# Side-chain replacements in a nanobody against a Vitreoscilla ArsC/Spx/MgsR family protein

The target was an ArsC/Spx/MgsR family protein from Vitreoscilla.

Target sequence: MKYRYYHNEACSKSRAALALLTAAGVSVECVRYLEQVPTAAEIVGLAQRLAVPVHELVRSNEAEYAEFAHIDVGDDAAWAAAIQAQPRLLQRPILLNDVSAVICRPPELALTWLAQQGHERA

Starting nanobody, numbered sequentially along the chain: EVQLVESGGGLVQPGGSLRLSCVGSGRTFSRYPVGWYRQAPGQEPEFLARISGYGLTGYADSVKGRFTISRDLAKSTVYLQMDYLKPEDTAVYYCNAFNGRTGEAAWGQGTQVTVSS

Backbone model:
């Protein structure tokens, strides 16, 4: 399995990016992160692949954010734990391999990232 | 804003070695995944290797075992060590830094590698 994809069926951008991947003939391992909750270590790994602090993965418009609003935005471990406790906080969709990742917002960034991976034949 | 400059290219005999450098500027360069690519005339660009800001590496099958990517965070530099070079490795070599949050990429200007007897 070459690519993983953090997916939420209720999110229009997550459905749209997945449709673009399917149309391009790209197979991904879908992680339905609301059902198969990622560990704090996996969340830190996402942030590392994206080259951002963990807080950049947090959806601050979710009601669950208020419970954690006291956490210093630079505290990666505490925010990773917060996302593990409340997976709705996780920004999505995210497409990744072993080395890098992209947040597919807008969905077309999935294709931009694939081009960076040497994607001529998936 | 990240700006990249490649260097270290040149003429080398088959079986020889070169080390390419990609020097990055900007405060966030050390965080970015950096990739090496090459393009021969009339061909599509080819991905070679990528290294994350945390040292995770990936290689294209065509160069695995012959090329090694590394980075020196103190020097803001990513290296591509190329061993056992073949005439087929002749190309312009580029590095790139990709921002997975924004989808933006910074590319260097390229450095020529020529493998010829």

All structures and binding outcomes described here were predicted computationally, and none was measured in an experiment.

## 1. A105T

Ala105, in the binder's CDR3, only grazed target Gln116. Replacing it with threonine gave a variant that ranked lower, so the starting design remained the template. Thr105 made the same marginal contact, and binder Phe98 gained packing against target Thr112. These contacts did not explain the decline.

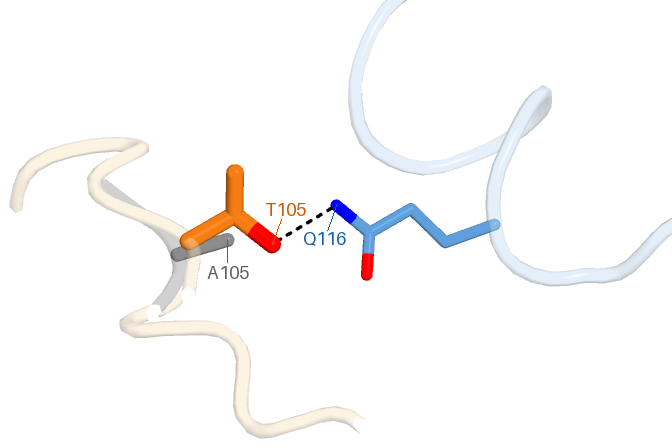
A105T beside target Gln116, with the old side chain in gray, the new one in orange and the target in blue. Each close-up shows one of several predicted models, with close polar atoms joined by dashes; the description keeps to bonds found in a majority of the models.

## 2. S52V

Valine replaced CDR2 Ser52, which rested against target Val99. The variant ranked lower than the template. Val52 lay against target Arg49 instead, while binder Pro33 and Tyr54 lost their packing with target Ser100 and Gln48, respectively. A branched, nonpolar side chain probably fitted this site poorly and unsettled its neighbors.

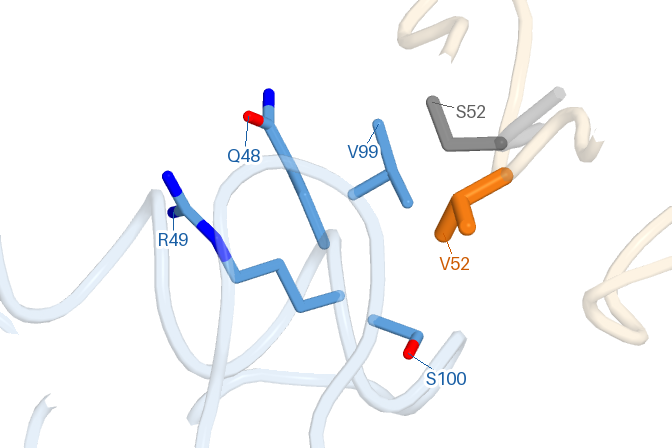
S52V with target Gln48, Arg49, Val99 and Ser100.

## 3. P33I

Pro33 of CDR1 sat against target Ser100 and was changed to isoleucine. This design ranked lower. Ile33 kept that contact and reached target Leu50, and binder Arg31 gained a salt bridge to target Glu56. The added contacts offered no clear reason for the result.

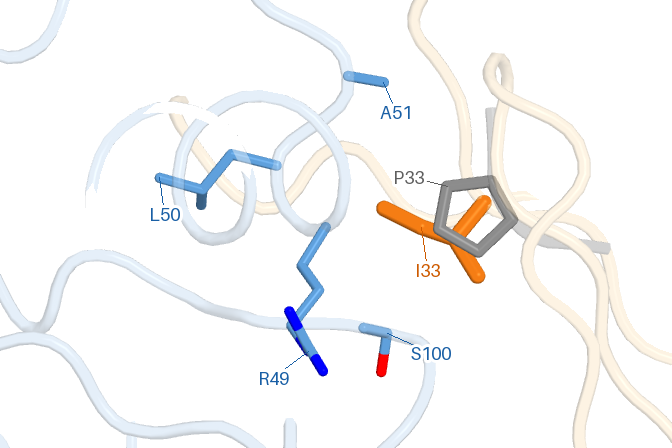
P33I with target Arg49, Leu50, Ala51 and Ser100.

## 4. G103Q

Glutamine was introduced at CDR3 Gly103, which lightly brushed target Leu109 and Thr112. The variant ranked far lower, and the nanobody could not be placed reliably on the target. The loop may have needed glycine's backbone freedom, or lacked room for a side chain beside the target helix.

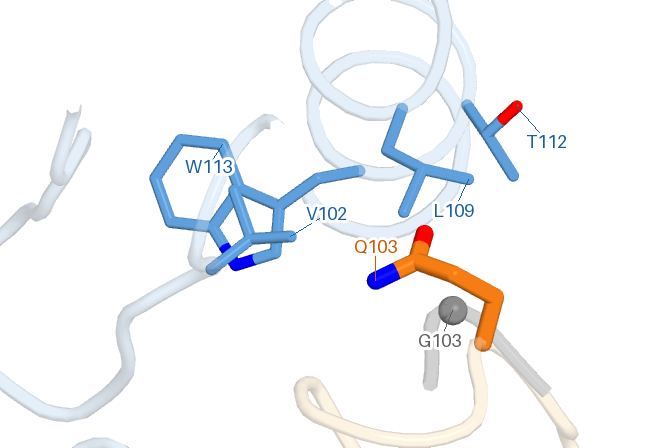
G103Q with target Val102, Leu109, Thr112 and Trp113.

## 5. L56Q

CDR2 Leu56, in faint contact with target Arg49, Asp98 and Val99, became glutamine. The ranking was essentially unchanged, and the template was kept. Gln56 skimmed the same residues, suggesting that neither side chain contributed much in this setting.

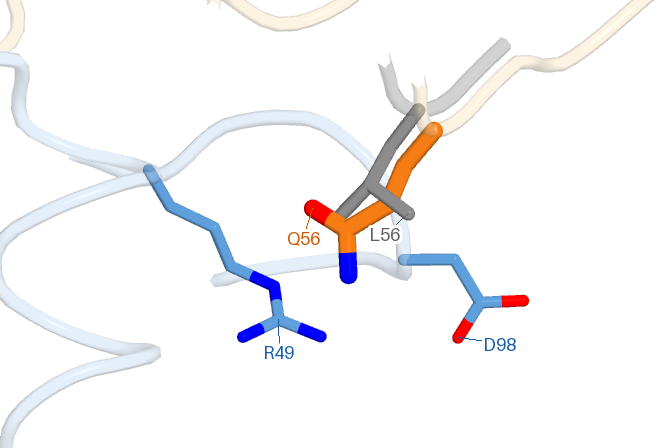
L56Q beside target Arg49 and Asp98.

## 6. G58W

Tryptophan took the place of CDR2 Gly58, which lay just within reach of target Val99. The variant ranked lower. Trp58 found no consistent partner on the target, so its large ring probably added bulk without any compensating interaction.

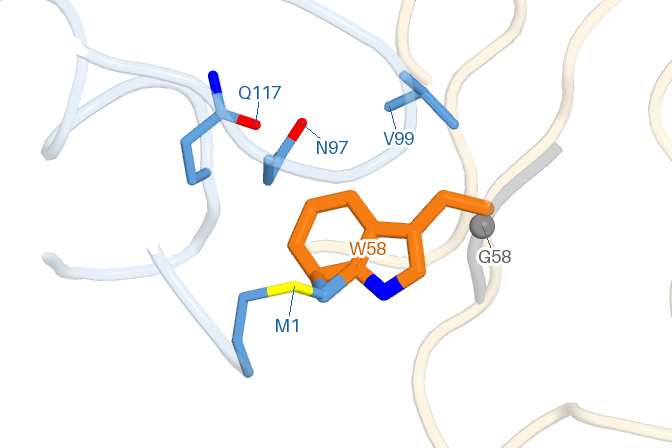
G58W with target Met1, Asn97, Val99 and Gln117.

## 7. S52N

Binder Ser52, lying against target Val99, was replaced with asparagine. This variant ranked higher and became the template. Asn52 preserved the packing and added a hydrogen bond to the backbone of Val99. Loops often leave backbone polar groups available, and the short amide appeared well placed to meet one here.

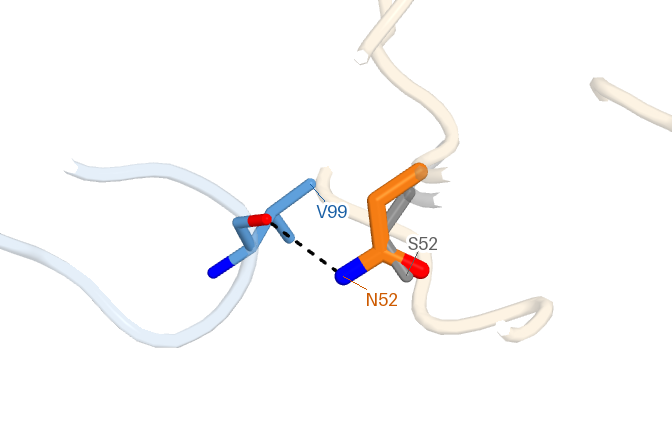
S52N beside target Val99.

## 8. G100V

CDR3 Gly100 formed a backbone-to-backbone hydrogen bond with Ile103, in a target strand. With valine in its place, the design ranked far lower than the S52N template. The bond disappeared and the binder shifted, leaving Val100 only grazing target Leu50 and Ser100. Binder Leu56 gained packing with target Arg49, but framework Tyr37 lost packing and a hydrogen bond with target Gln116, and framework Phe47 came away from target Gln117. The side chain probably obstructed the close approach of the two backbones.

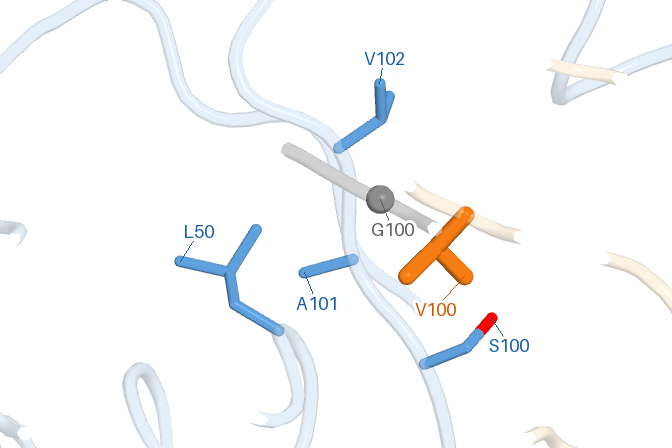
G100V with target Leu50, Ser100, Ala101 and Val102.

## 9. L56F

Phenylalanine replaced binder Leu56, which made glancing contact with target Asp98 and Val99. The variant ranked about level with the template and was not carried forward. Phe56 settled against Val99, while binder Tyr37 lost its packing with target Gln116. The gain and the loss may have offset each other.

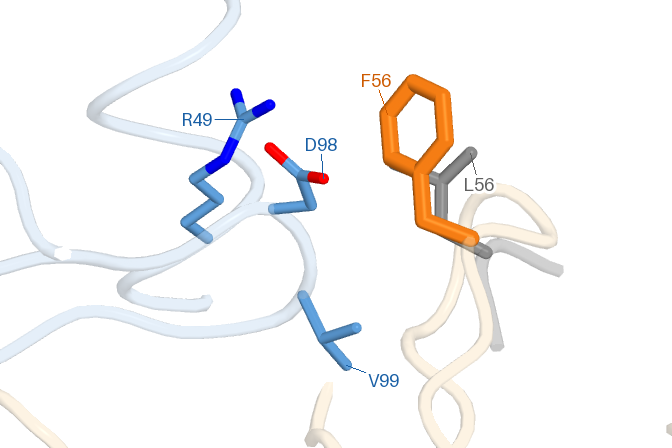
L56F with target Arg49, Asp98 and Val99.

## 10. I51F

Ile51 of CDR2, which scarcely reached target Val99, was exchanged for phenylalanine. The resulting design ranked lower. Phe51 had no persistent target contact. Binder Phe47 and Tyr54 gained packing with target Met1 and Ala51, respectively, but binder Tyr37 lost a hydrogen bond to target Gln116 and binder Asn52 lost its packing with Val99. The larger ring may have acted indirectly, by altering how CDR2 sat.

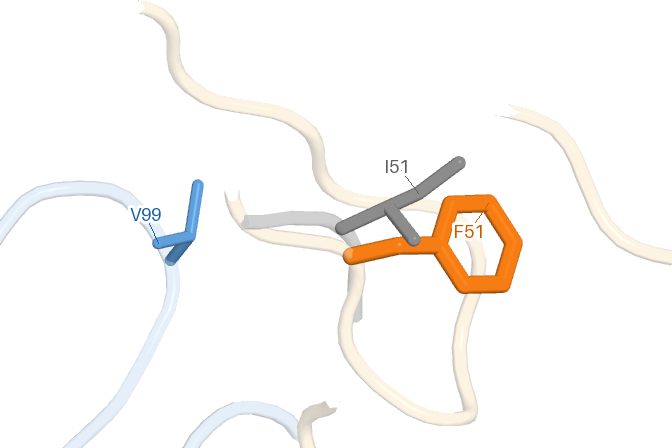
I51F near target Val99.

## 11. N52Q

Binder Asn52, which lay against target Val99 and hydrogen-bonded to its backbone, was lengthened to glutamine. The variant ranked far lower and yielded no dependable arrangement of the complex. Since the amide was retained, the extra methylene was the likely difficulty. Together with serine and valine, this suggested that the site called for both polarity and a particular reach.

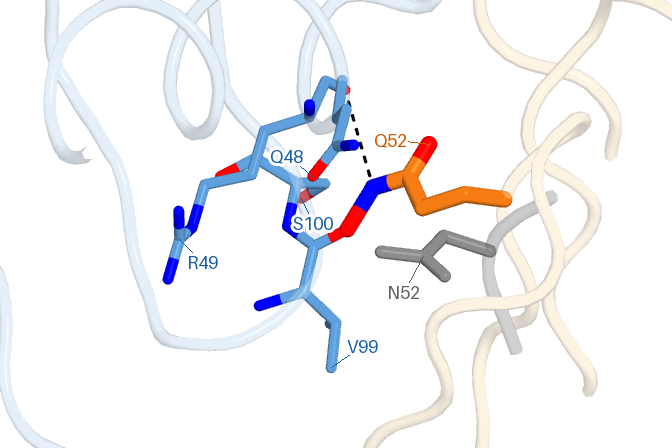
N52Q with target Gln48, Arg49, Val99 and Ser100.

## 12. G100A

Alanine replaced binder Gly100, the backbone hydrogen-bonding partner of target Ile103. This design ranked far lower, and its position on the target was uncertain. As with valine, the side chain may have crowded the target strand or disfavored a backbone conformation open to glycine.

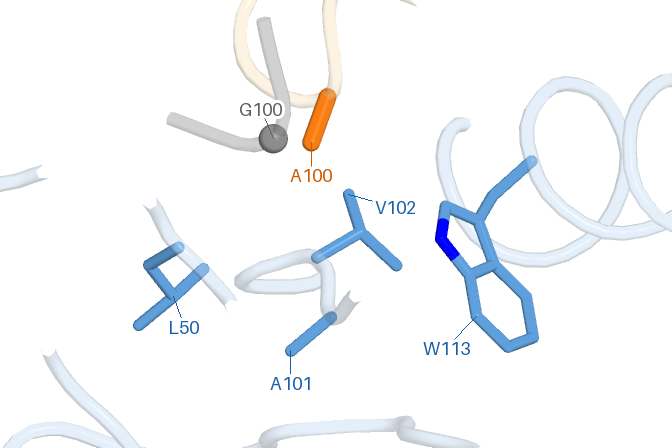
G100A with target Leu50, Ala101, Val102 and Trp113.

## 13. R50H

CDR2 Arg50 rested against target Val99 and hydrogen-bonded to target Gln117 and the backbone of Gln116. Its replacement by histidine ranked about the same, so arginine stayed. His50 retained the Val99 packing and the Gln117 bond but lacked the Gln116 bond, and both it and binder Phe47 met target Met1. Arginine's length and charge therefore seemed dispensable.

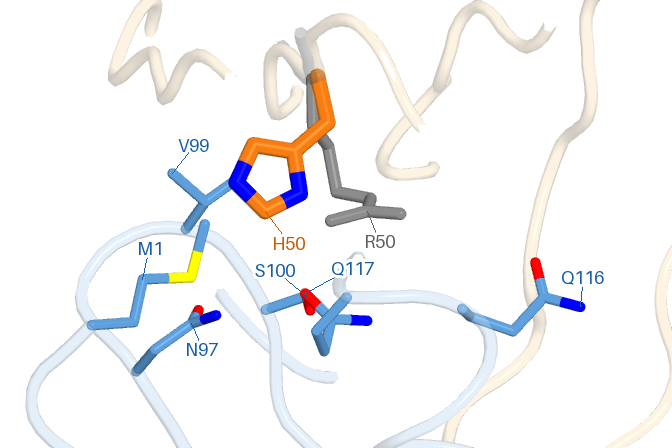
R50H with target Met1, Val99, Gln116 and Gln117.

## 14. P33T

Binder Pro33, in contact with target Ser100, was changed to threonine. The variant ranked higher, and the template became S52N/P33T. Thr33 still lay against Ser100, and the differences arose elsewhere. Binder Arg31 gained a salt bridge to target Glu56, binder Arg50 packed against target Gln117, and binder Asn52 hydrogen-bonded to the backbone of target Gln48. Framework Tyr37 gave up packing and a hydrogen bond with target Gln116, and framework Phe47 lost its packing with Gln117.

Isoleucine had also removed the proline and brought in the salt bridge, yet ranked lower. Threonine's smaller, polar side chain may have suited the site better, although only threonine was tested alongside Asn52.

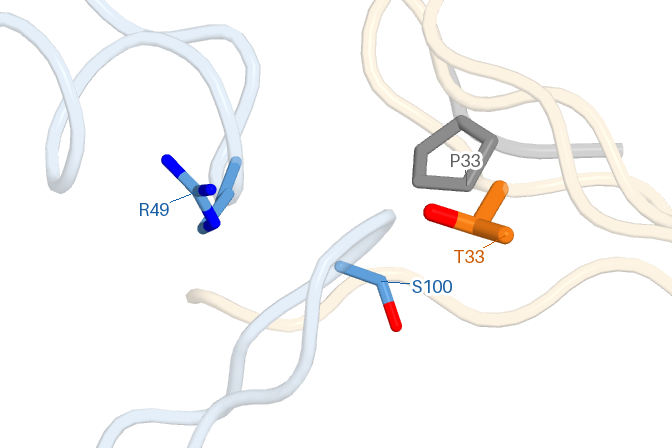
P33T beside target Arg49 and Ser100.

## 15. G58Y

Tyrosine was placed at binder Gly58, which had only a slight contact with target Val99. Relative to the template, the variant ranked far lower. Tyr58 lay against target Met1, Val99 and Glu120. However, binder Thr33 and Arg50 lost their packing with target Ser100 and Gln117, respectively, and binder Asn52 lost a hydrogen bond to the backbone of target Arg49. As with tryptophan, a large ring seemed hard to accommodate here, even when it found partners.

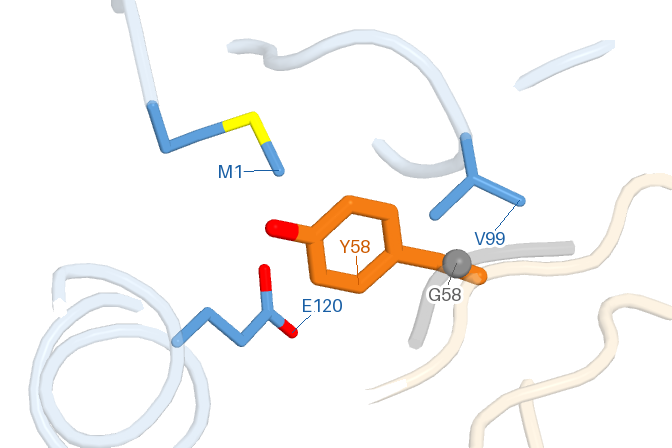
G58Y with target Met1, Val99 and Glu120.

## 16. L56F

In the S52N/P33T template, binder Leu56 rested against target Arg49 and Val99. With phenylalanine there, the design ranked higher and was adopted as the template. Phe56 kept these contacts and extended to target Gln48, while binder Tyr37 regained packing with target Gln116. The broad ring probably covered Val99 and the aliphatic portions of Gln48 and Arg49 more fully. The same replacement had been neutral before P33T, suggesting that Thr33 helped bring position 56 into useful range.

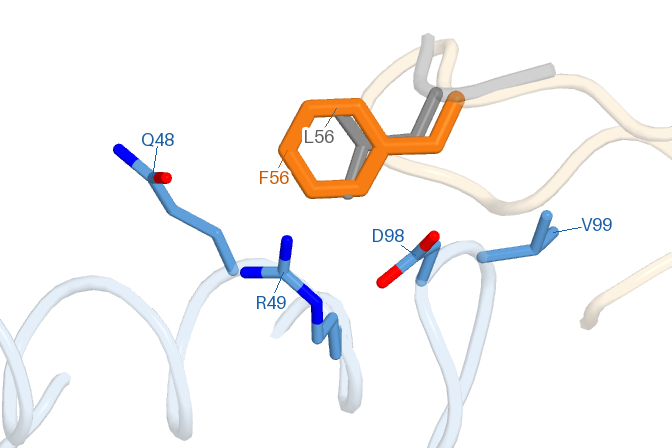
L56F with target Gln48, Arg49, Asp98 and Val99.

## 17. G100A

Binder Gly100, still hydrogen-bonded to the backbone of target Ile103, was changed to alanine in the S52N/P33T/L56F template. The variant ranked far lower and was discarded. No trustworthy placement emerged, so the gains in CDR1 and CDR2 apparently had not relaxed the need for glycine.

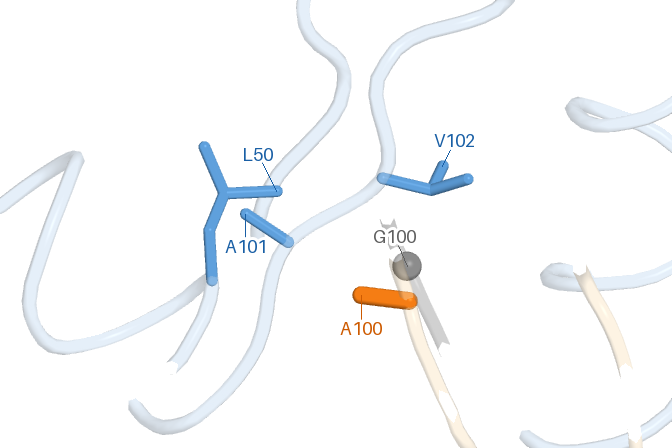
G100A with target Leu50, Ala101 and Val102.

## Final design and what the predictions favored

The best design carried P33T/S52N/L56F. It ranked far higher than the starting nanobody, and its interface was predicted with confidence.

Final sequence: EVQLVESGGGLVQPGGSLRLSCVGSGRTFSRYTVGWYRQAPGQEPEFLARINGYGFTGYADSVKGRFTISRDLAKSTVYLQMDYLKPEDTAVYYCNAFNGRTGEAAWGQGTQVTVSS

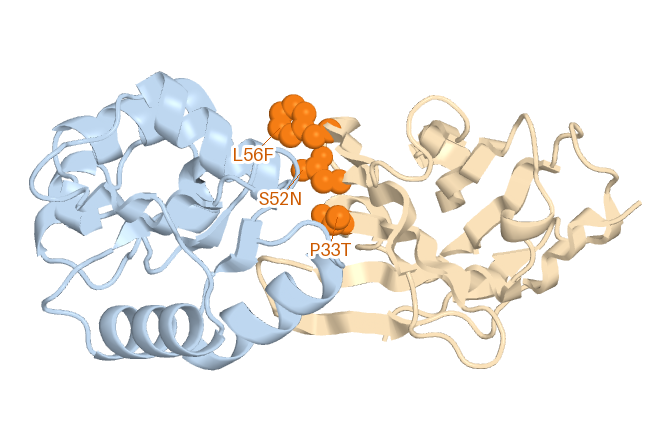
The final complex, with the target in pale blue, the binder in pale orange and the side chains of P33T/S52N/L56F as orange spheres.

Much of the modelled interface rested on unchanged residues. In CDR3, Gly100 paired with the backbone of target Ile103, and aromatic Phe98 lay against target Val102, Thr112, Trp113 and Gln116. Binder Arg31 and Arg101 supplied positive charge opposite target Glu56. Binder Tyr37 and Asn96 hydrogen-bonded to target Gln116, and binder Tyr54 to target Gln48. Of these, only Gly100 was varied, so the importance of the others was inferred from contacts alone.

Around target Gln48, Arg49, Val99 and Ser100, the predictions favored a binder with a short amide at position 52, where asparagine ultimately bonded to the backbones of Gln48, Arg49 and Val99. They also favored small, polar threonine at 33 and, once that was present, an aromatic ring at 56. Position 50 accepted arginine or histidine, both of which contacted target Val99 and hydrogen-bonded to target Gln117.

The predictions most strongly disfavored the side chains tried at binder Gly100 and Gly103, glutamine at 52 and tyrosine at 58. Tryptophan at 58, valine at 52, phenylalanine at 51, isoleucine at 33 and threonine at 105 also ranked lower. Overall, the favored designs kept these glycines and refined the fit of side chains already touching the target.